# Recognition of the XerD recombinase by a helical minibinder

The binder covers a largely helical surface of XerD, a site-specific tyrosine recombinase from Actinomycetes. A nonpolar patch lies among the target's helices, bordered by histidines and by basic side chains, some from neighboring loops and strands. The binder is a 78-residue protein with three helices.

Target sequence: MKPAASDLRLEGSVGWRLAGPAAGRYGLVNEYLGYLADRNYSPKTVRAYGFDLLAFCRWLESEDAALGEVNTDMLLRFLAACREARLPGRPGPNVVTMAGRPADAYAATTINRRLAAISGMFAFRAMRDPDQPNPVPKGREARRVVPGEKTGLLGHTVRKPRPRSTLRLREPKRLPRPLTSAQAGELLESLRTWRDRAIAGLMLYCGLRSCEVLALDVTDADIGGRWLRVWGKGSKERRVPLDVDVARAVQVYLLTERPESDSRRMFLVAKGPSRGQPLTAAGLRTIFRYHRQVTGIVGGHPHALRHSFGTALAEAGVDLTVMRDLLGHTHIDTTARYIHLAPTRVKEEFDAARARIRDRDRPAGSV

Starting binder sequence: MNVEELLVYMYFMIHSIYMEAEGEDEEELDRMLDEVKDLYRELKANGGKVSEDFEKRLQDVYDRYMKMEEKFEKKEEN

The predicted pose of the binder on its target:
């Protein structure tokens, strides 16, 4: 007798939960759904996760498996079962499918939604019981198991569940992943010149875009005061704090590596027929591409460095008004009068945030 | 990353794209910055609690940010 698979259902009378005679075997689901509700997730969001987890539990029941037995191979088999439910030639008319939505795309969307719900539940279990293995792999292996689900709104965390409508927008190849602090440090130590370290450091620790780095003049850096003047769009000027390690890299580059030149641009071509001319956007892309090719360090490109900067400051507790002031949403006059009032406070908050980040990332025995 | 940290992160990332954008993209990114500011203000005023309306608006601006991010990432790599 195998009637139990049809007895599981999702109920919403007191809160979304699995119900039916077999529901006791899948108590983790109801603990997770309760956790989501307790964290003020909407009933619609909890319901959506509930249906995706119901589908998984019904499948586990048909396989005579418990949640404690779930491993990566079982997840792959579940995903395959989801795909097979959409085989061509069985559906009715193509009336609901617009010309741009083939059966494969729809199946991938469903797979992504269900796996996101499953991933969230097992991450919740791992928080409560670290000795239990997480059957959902992370990083590169997650891409092999869950096509398009590696990238989330909050990166690697699953503490906040996602509504079903957002799963289609989290394909991994859409958003570059920020570097971890360890990866960022490895990247900077692997760059061979002080020029390239300064360039990467300006993006990673000061938040500059490529065009802003390339537009710097030698007089834009106040090394002793640790300020940097940055020219943005529309000839707008802002002042940003210059990280102490970046200031050192800039200083060493200027004193020991920068070619003699008539140009006032800070960063110059170091080799070849264009030696001493301003570094171009193409040249900058080549520097990062070549470095990635030689070292194999992934994510060493300008976009990822800015992601790492934004993530680090946000996680260090910098509030939005300080971030807005750092980014210079208002005109900042170069006169000392304006800079003295606003930039000093912003620099103090920046320096404090950077110090907290260094303390968290310091390897044992480093200093 | 909590909701407050996400809003700060998104503000930085949207602003970074805004600095490169022109025309309609610039106008859209400027509106998105205002929306993130409004969401942040609301979050702080409500003691960190979020409503269903707040979550919907947050998801909307995040989805729009993701589209702009992809567009400008391709430009930067080309």
């Amino acid at each position: 007798m195998k009637p139990a698979a049809s007895d599981l259902r999702l109920e919403g009378s007191v809160g979304w939960r699995l119900a039916g005679p077999a529901a006791g075997r899948y108590g983790l689901v109801n603990e997770y759904l309760g956790y989501l509700a307790d964290r003020n997730y909407s009933p619609k969001t909890v319901r959506a996760y509930g249906f995706d987890l119901l589908a998984f539990c019904r499948w586990l029941e048909s396989e005579d498996a418990a949640l404690g037995e779930v491993n990566t191979d079982m997840l792959l088999r579940f995903l395959a079962a989801c795909r097979e439910a959409r085989l061509p030639g069985r559906p009715g008319p193509n009336v609901v499918t617009m010309a741009g939505r083939p059966a494969d795309a729809y199946a991938a969307t469903t797979i992504n939604r269900r796996l996101a719900a499953i991933s969230g539940m097992f991450a919740f279990r791992a928080m409560r019981d670290p000795d239990q293995p997480n059957p959902v792999p992370k990083g590169r292996e997650a891409r092999r198991v869950v096509p398009g689900e590696k990238t989330g709104l909050l990166g690697h965390t699953v503490r906040k569940p996602r509504p079903r409508s957002t799963l289609r927008l989290r394909e991994p190849k859409r958003l570059p992943r920020p570097l971890t602090s360890a990866q960022a440090g490895e990247l900077l130590e692997s760059l061979r010149t002080w020029r390239d370290r300064a360039i990467a450091g300006l993006m990673l620790y000061c938040g500059l875009r490529s065009c802003e780095v390339l537009a710097l003049d030698v007089t834009d850096a106040d090394i002793g005061g640790r300020w940097l003047r940055v020219w943005g769009k529309g000839s707008k000027e802002r002042r940003v704090p210059l990280d102490v390690d970046v200031a050192r890299a800039v200083q060493v580059y200027l004193l020991t590596e920068r070619p003699e030149s008539d140009s006032r641009r800070m960063f110059l071509v170091a080799k070849g027929p264009s030696r001493g001319q301003p570094l171009t956007a193409a040249g900058l892309r080549t520097i990062f591409r070549y470095h990635r090719q030689v070292t194999g360090i992934v994510g060493g490109h300008p976009h990822a460095l800015r992601h790492s900067f934004g993530t680090a400051l946000a996680e260090a507790g910098v509030d939005l008004t300080v971030m807005r002031d750092l980014l210079g949403h208002t005109h900042i006059d170069t006169t000392a009068r304006y800079i003295h009032l606003a930039p000093t406070r912003v620099k103090e908050e920046f320096d404090a945030a950077r110090a907290r980040i260094r303390d968290r990332d310091r390897p044992a025995g480093s200093v | 990353m909590n909701v407050e940290e996400l809003l700060v992160y998104m503000y930085f990332m949207i602003h970074s794209i805004y600095m490169e954008a022109e025309g309609e993209d610039e106008e859209e990114l400027d509106r998105m910055l205002d929306e993130v500011k409004d969401l942040y203000r609301e979050l702080k005023a409500n003691g960190g609690k979020v409503s269903e309306d707040f979550e919907k608006r947050l998801q909307d601006v995040y989805d729009r940010y993701m589209k702009m991010e992809e567009k400008f990432e391709k430009k930067e790599e080309n």

Binder helix 1 runs across target A314, G310, M323 and L327 toward R209 and K233. Helix 2 meets target L320, and helix 3 reaches target L175, H303 and H307.

All structures and binding effects described here are computed, not measured. Each variant is built on and compared with the baseline, the best design up to that point.

## 1. F12H and H15F

Judged against the baseline, F12H with H15F confers greatly diminished predicted binding. In helix 1, binder F12 nestles among target G207, R306, F309, G310, M323 and L327, while binder H15 lies against L327 and H329. The variant cannot be placed reliably on the target. A polar imidazole plausibly suits the largely nonpolar site of F12 poorly, although H15F may share responsibility.

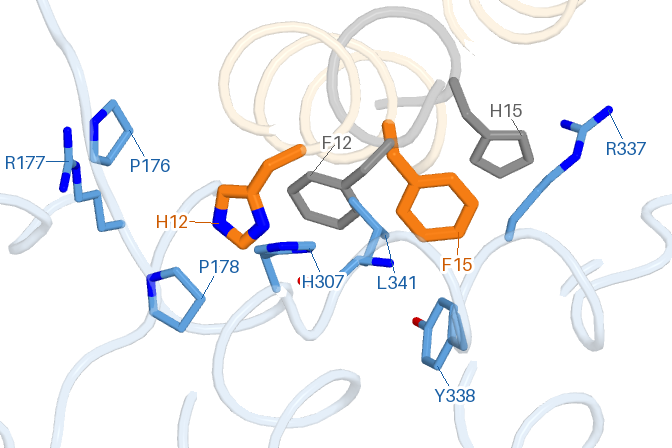
F12H and H15F with target P176, H307, R337 and Y338; old side chains are gray, new ones orange and target residues blue. These views use one predicted model apiece and draw its polar contacts as dashes; the description keeps to bonds found in a majority of the models.

## 2. V8M

What is modeled in this case is V8M, and it appears to impair binding. Binder V8, in helix 1, fits among target A314, D319, L320 and M323. With methionine there is no dependable model of the complex, but the longer chain may be too much for a space that suits compact valine.

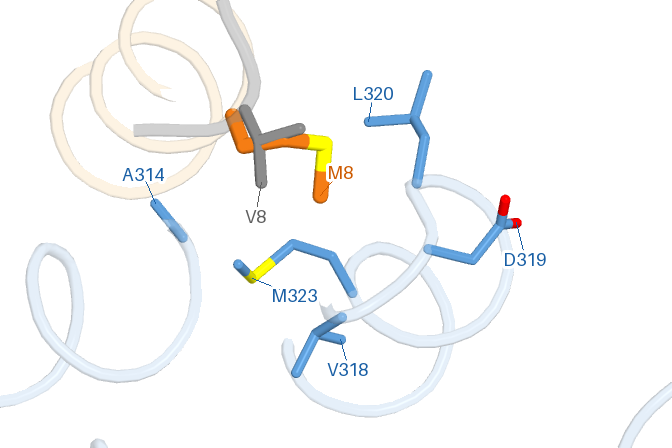
V8M with target A314, V318, D319, L320 and M323.

## 3. E69V

E69V seems to diminish predicted affinity sharply. From helix 3, binder E69 rests on target L175 and H303 and hydrogen-bonds to H303 and H307. Valine's side chain can form neither bond, which probably explains the loss, though the variant's binding geometry is uncertain.

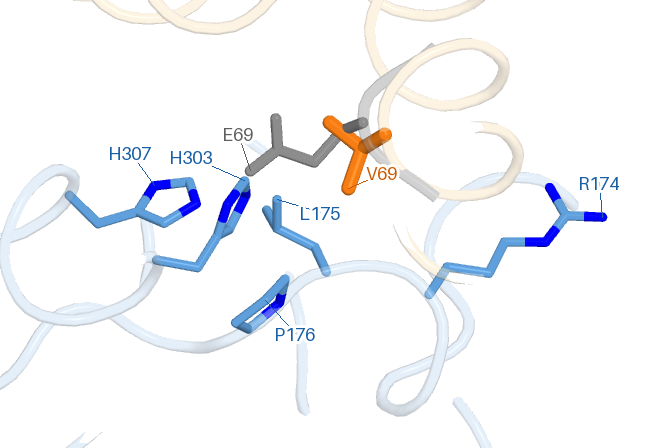
E69V overlaid on the baseline pose, with target L175, H303 and H307.

## 4. E20N and E69N

Pairing E20N with E69N in the binder is expected to lower affinity greatly. Binder E20, at the end of helix 1, forms a salt bridge with target R209, while E69 engages the two histidines. No trustworthy arrangement emerges for the variant. Asparagine can hydrogen-bond but is shorter and neutral, so lost charge or reach at either site could be the cause.

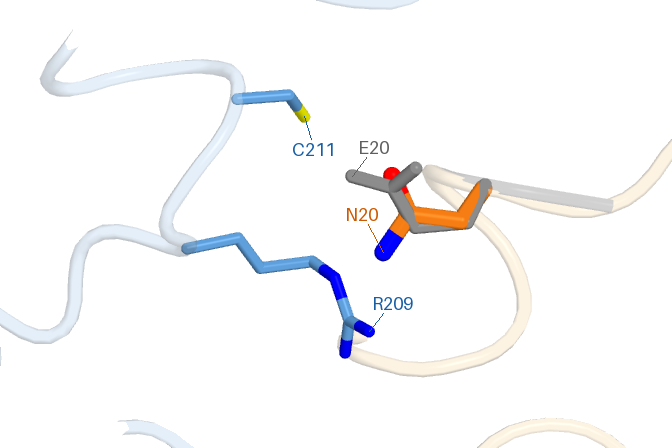
E20N overlaid on the baseline pose, with target R209 and C211.

## 5. M13L and E55T

Assessed with M13L and E55T, the binder is predicted to underperform the baseline by a wide margin. Binder M13, in helix 1, leans on target H307, whereas E55, in helix 3, has no persistent partner. Branched leucine may fit the histidine less well than flexible methionine, but the variant's placement is unresolved and the two effects cannot be separated.

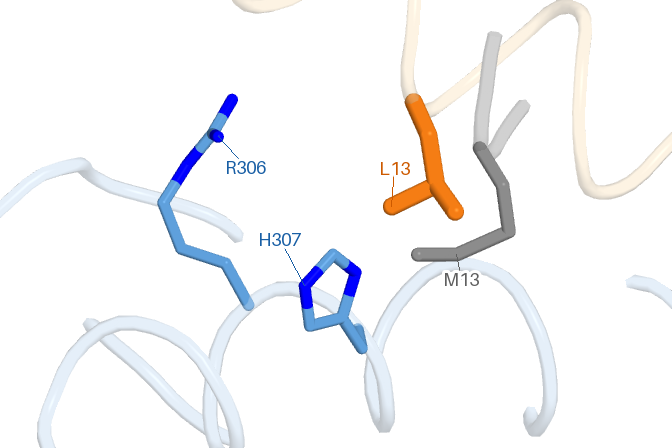
M13L with target R306 and H307.

## 6. Y40I and E52T

Judged against the baseline, Y40I with E52T confers much weaker computed binding. Binder Y40, in helix 2, covers target L320 and hydrogen-bonds to its backbone; E52, in helix 3, makes no lasting contact. The variant has no well-defined bound position. Losing tyrosine's ring and hydroxyl is the likelier explanation, though neither substitution is tested alone.

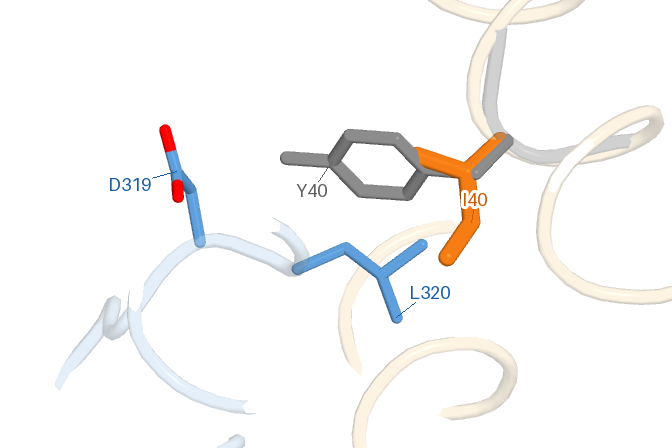
Y40I overlaid on the baseline pose, with target D319 and L320.

## 7. E5Q

What is modeled here is E5Q, and it appears to enhance binding greatly. Near the start of helix 1, glutamine lies against target A314 and E315, just as glutamate does. The amide preserves the shape while removing a negative charge, which probably relieves repulsion from E315. The binder also shifts, bringing its D30 against target H331. This variant becomes the baseline.

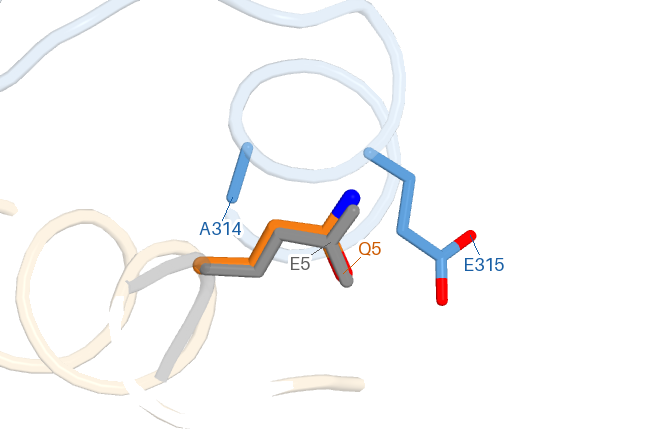
E5Q with target A314 and E315, the earlier binder overlaid on the new pose.

## 8. Y9R and I17M

Y9R with I17M seems to diminish predicted affinity severely. In helix 1, binder Y9 hydrogen-bonds to target H307 and covers G310 and T311. Arginine bonds to both H307 and T311 but leaves G310, and binder M17 reaches target H303, where isoleucine has no regular contact.

As the binder moves, its E76 meets target P302, but its Y18 and E26 part from target I332, and Y18 also from H329. These exchanges do not clearly explain so large a loss; added positive charge near a basic surface may contribute.

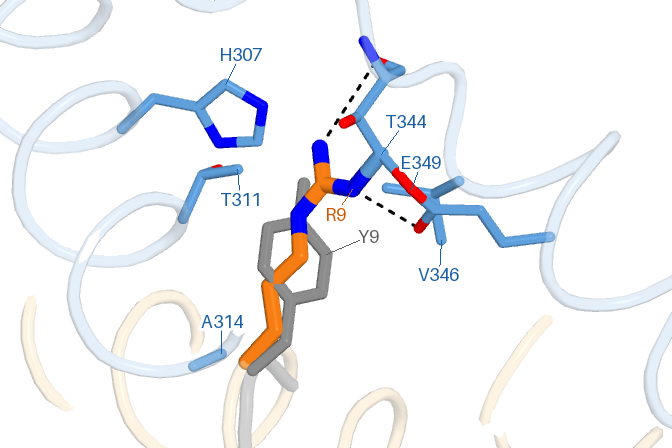
Y9R with target H307, T311 and A314, the earlier binder overlaid on the new pose.

## 9. Y9M and E69D

Combining Y9M with E69D in the binder is expected to raise affinity. Binder M9 gives up tyrosine's hydrogen bond but lies against target H307, G310 and T311. Binder D69 keeps the carboxylate and the bond to target H303, while losing its packing there and the bond to H307.

The binder resettles, releasing target I332 while its L58 meets target L167 and its E73 and E77 engage H301. The gain may reflect this new seating of helix 3, and belongs to the pair jointly. Both substitutions enter the baseline.

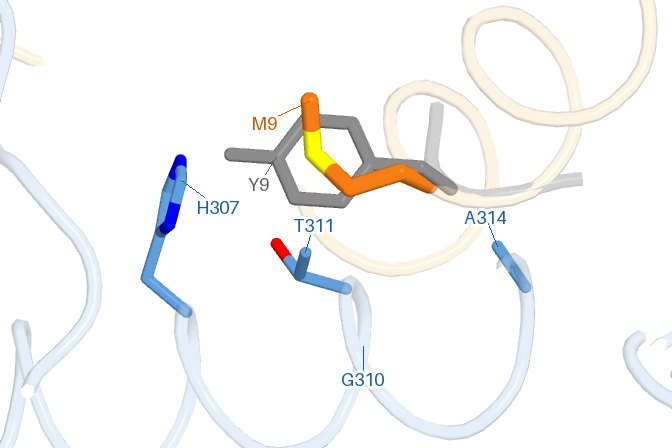
Y9M with target H307, G310, T311 and A314.

## 10. V8K and Y11R

Assessed with V8K and Y11R, the binder falls far short of the baseline in predicted binding. Both helix 1 positions touch target L320, with V8 also against M323 and Y11 against R324 and L327. No convincing complex is obtained. Two long cations are probably ill suited to a nonpolar patch that already has an arginine at its edge.

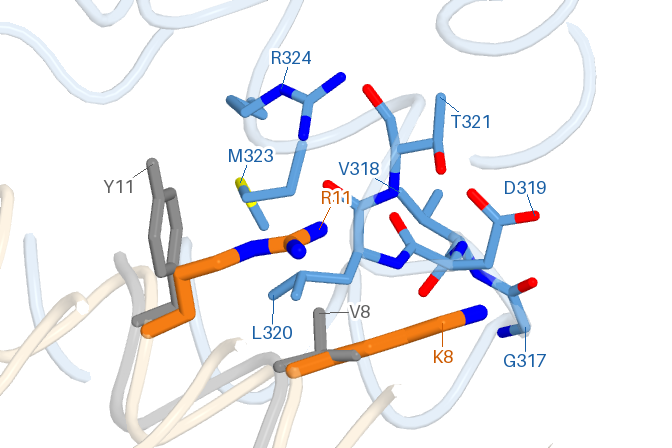
V8K and Y11R overlaid on the baseline pose, with target D319, L320, M323 and R324.

## 11. F12I and E55L

Judged against the baseline, F12I with E55L confers greatly reduced predicted binding. Binder F12 occupies the site around target F309 and M323, whereas E55 only grazes the target loop from S165 to L167. The variant's orientation is uncertain. The losses with both histidine and isoleucine suggest that position 12 needs a large nonpolar ring, although each comes with a second substitution.

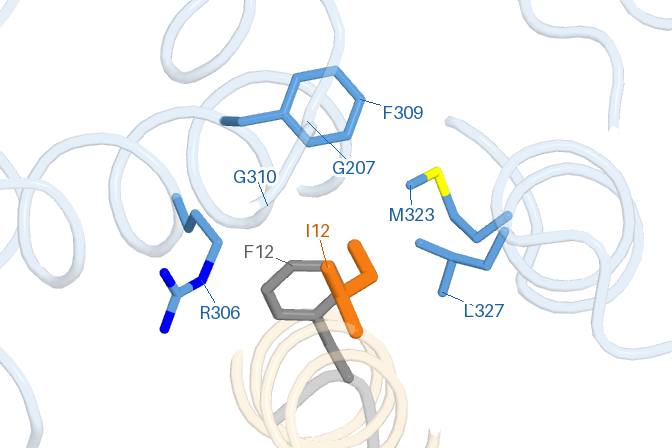
F12I with target G207, R306, F309, G310, M323 and L327.

## 12. Y11H and E76K

What is modeled in this case is Y11H with E76K, and the pair appears to impair binding severely. The smaller H11 retains target L320 and R324 but misses L327. In helix 3, binder E76 hydrogen-bonds to target S210 and forms a salt bridge with R306; lysine keeps neither and may be repelled. The binder also shifts, drawing its F12 away from target G207. Either substitution could account for the decline.

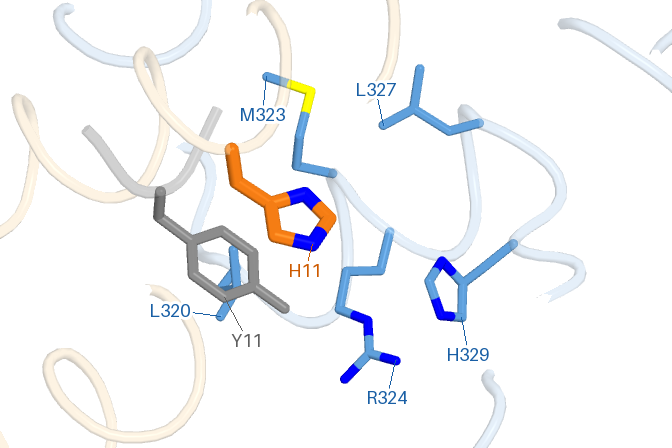
Y11H with target L320, R324 and L327.

## 13. D60N

D60N seems to leave predicted affinity essentially intact. Neither side chain at this helix 3 position holds a contact with the target. A shift lets binder Y65 hydrogen-bond to target H307 while binder M66 leaves L175, changes that may offset each other. The substitution is not carried forward.

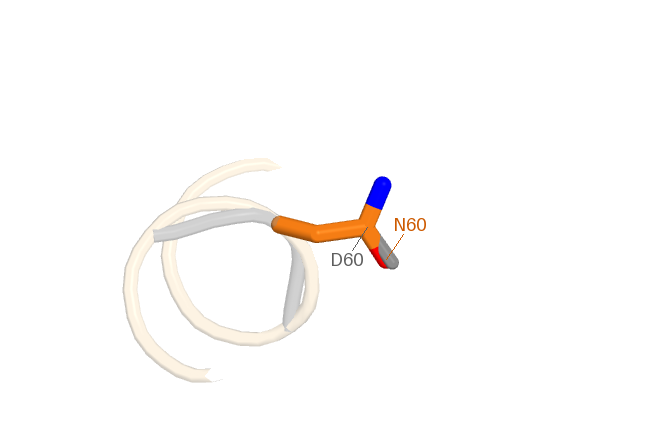
D60N, with no target residue near enough to be drawn.

## 14. M9S

M9S in the binder is expected to raise affinity. Serine trades methionine's packing against target H307, G310 and T311 for a hydrogen bond to T311. Binder M13 gains contact with target H303 and R306, and binder D69 now bonds to H307. A small hydroxyl side chain may satisfy the threonine while leaving its neighbors room to engage. This variant becomes the baseline.

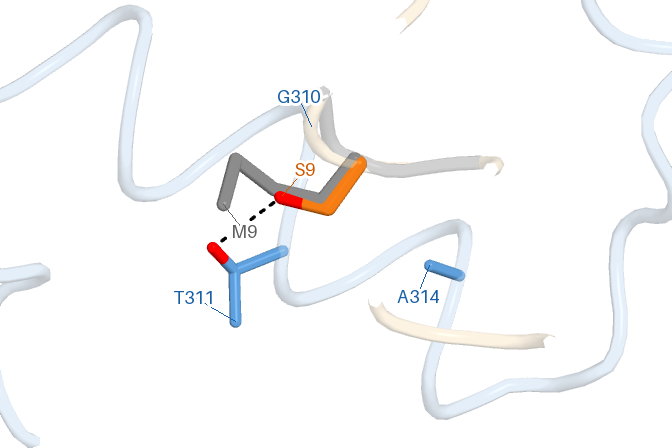
M9S with target G310, T311 and A314, the earlier binder overlaid on the new pose.

## 15. L58Y

Assessed with L58Y, the binder is computed to underperform the baseline greatly. Binder L58, in helix 3, makes a nonpolar contact with target L167, whereas tyrosine finds no stable partner. The binder moves: its M19 gains a backbone hydrogen bond to target R209, but its V3 leaves L167, M13 leaves H303, and E20 loses the salt bridge to R209. The bulkier ring apparently disturbs seating well beyond its own site.

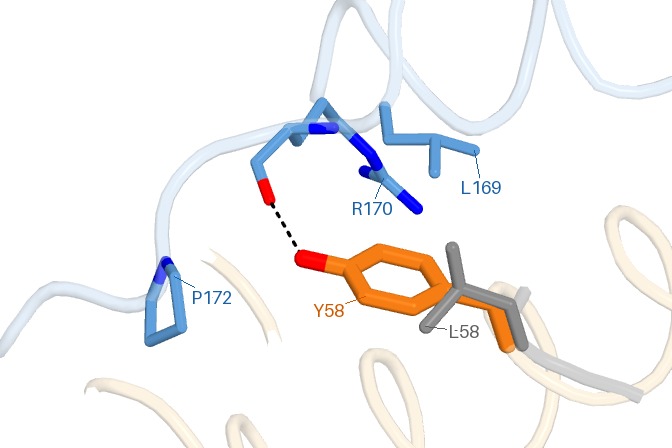
L58Y with target L169, R170 and P172, the earlier binder overlaid on the new pose.

## 16. M1H and E73L

Judged against the baseline, M1H with E73L confers far weaker predicted binding. The binder's terminal M1 merely brushes target T166, T311 and E315. Its E73, in helix 3, lies against target H301 and H303 and hydrogen-bonds to H301. Leucine's inability to make that bond is a plausible cause, but the variant lacks a reliable bound structure and M1H may contribute.

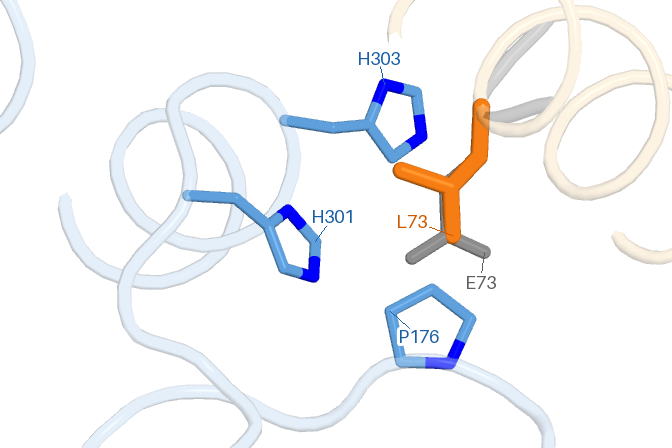
E73L overlaid on the baseline pose, with target P176, H301 and H303.

## What this surface wants from a binder

The best design is variant 14, which carries E5Q, Y9S and E69D relative to the starting binder and is predicted to bind far better, with a confidently modeled interface.

Final binder sequence: MNVEQLLVSMYFMIHSIYMEAEGEDEEELDRMLDEVKDLYRELKANGGKVSEDFEKRLQDVYDRYMKMDEKFEKKEEN

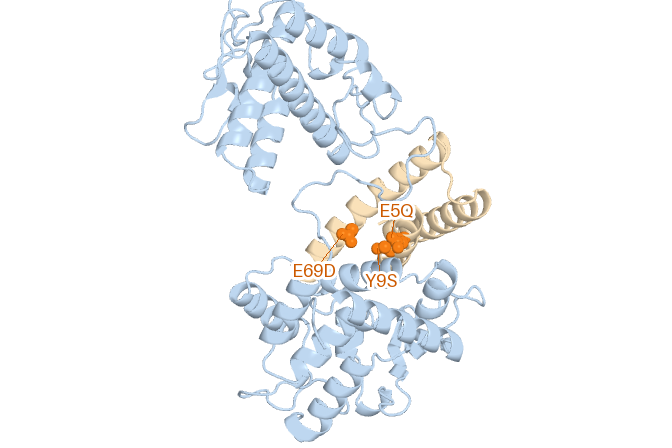
The final complex, with the target pale blue, the binder pale orange and the side chains changed by E5Q, Y9S and E69D as orange spheres.

The predictions favor a nonpolar center, with compact V8 and aromatic Y11, F12 and Y40 covering the patch around target F309, L320, M323 and L327. They favor neutral glutamine at binder position 5 beside target E315, a small hydroxyl at 9 beside T311, methionine at 13 against H307, and leucine at 58 against L167.

Around this center they favor carboxylates: binder E20 and E76 for target R209 and R306, and binder D69 and E73 for the histidine cluster.

Single substitutions argue against methionine at 8, tyrosine at 58 and valine at 69. With less certainty, paired substitutions argue against shrinking the aromatic residues, neutralizing the interface carboxylates, or placing positive charge at 8, 9, 11 or 76.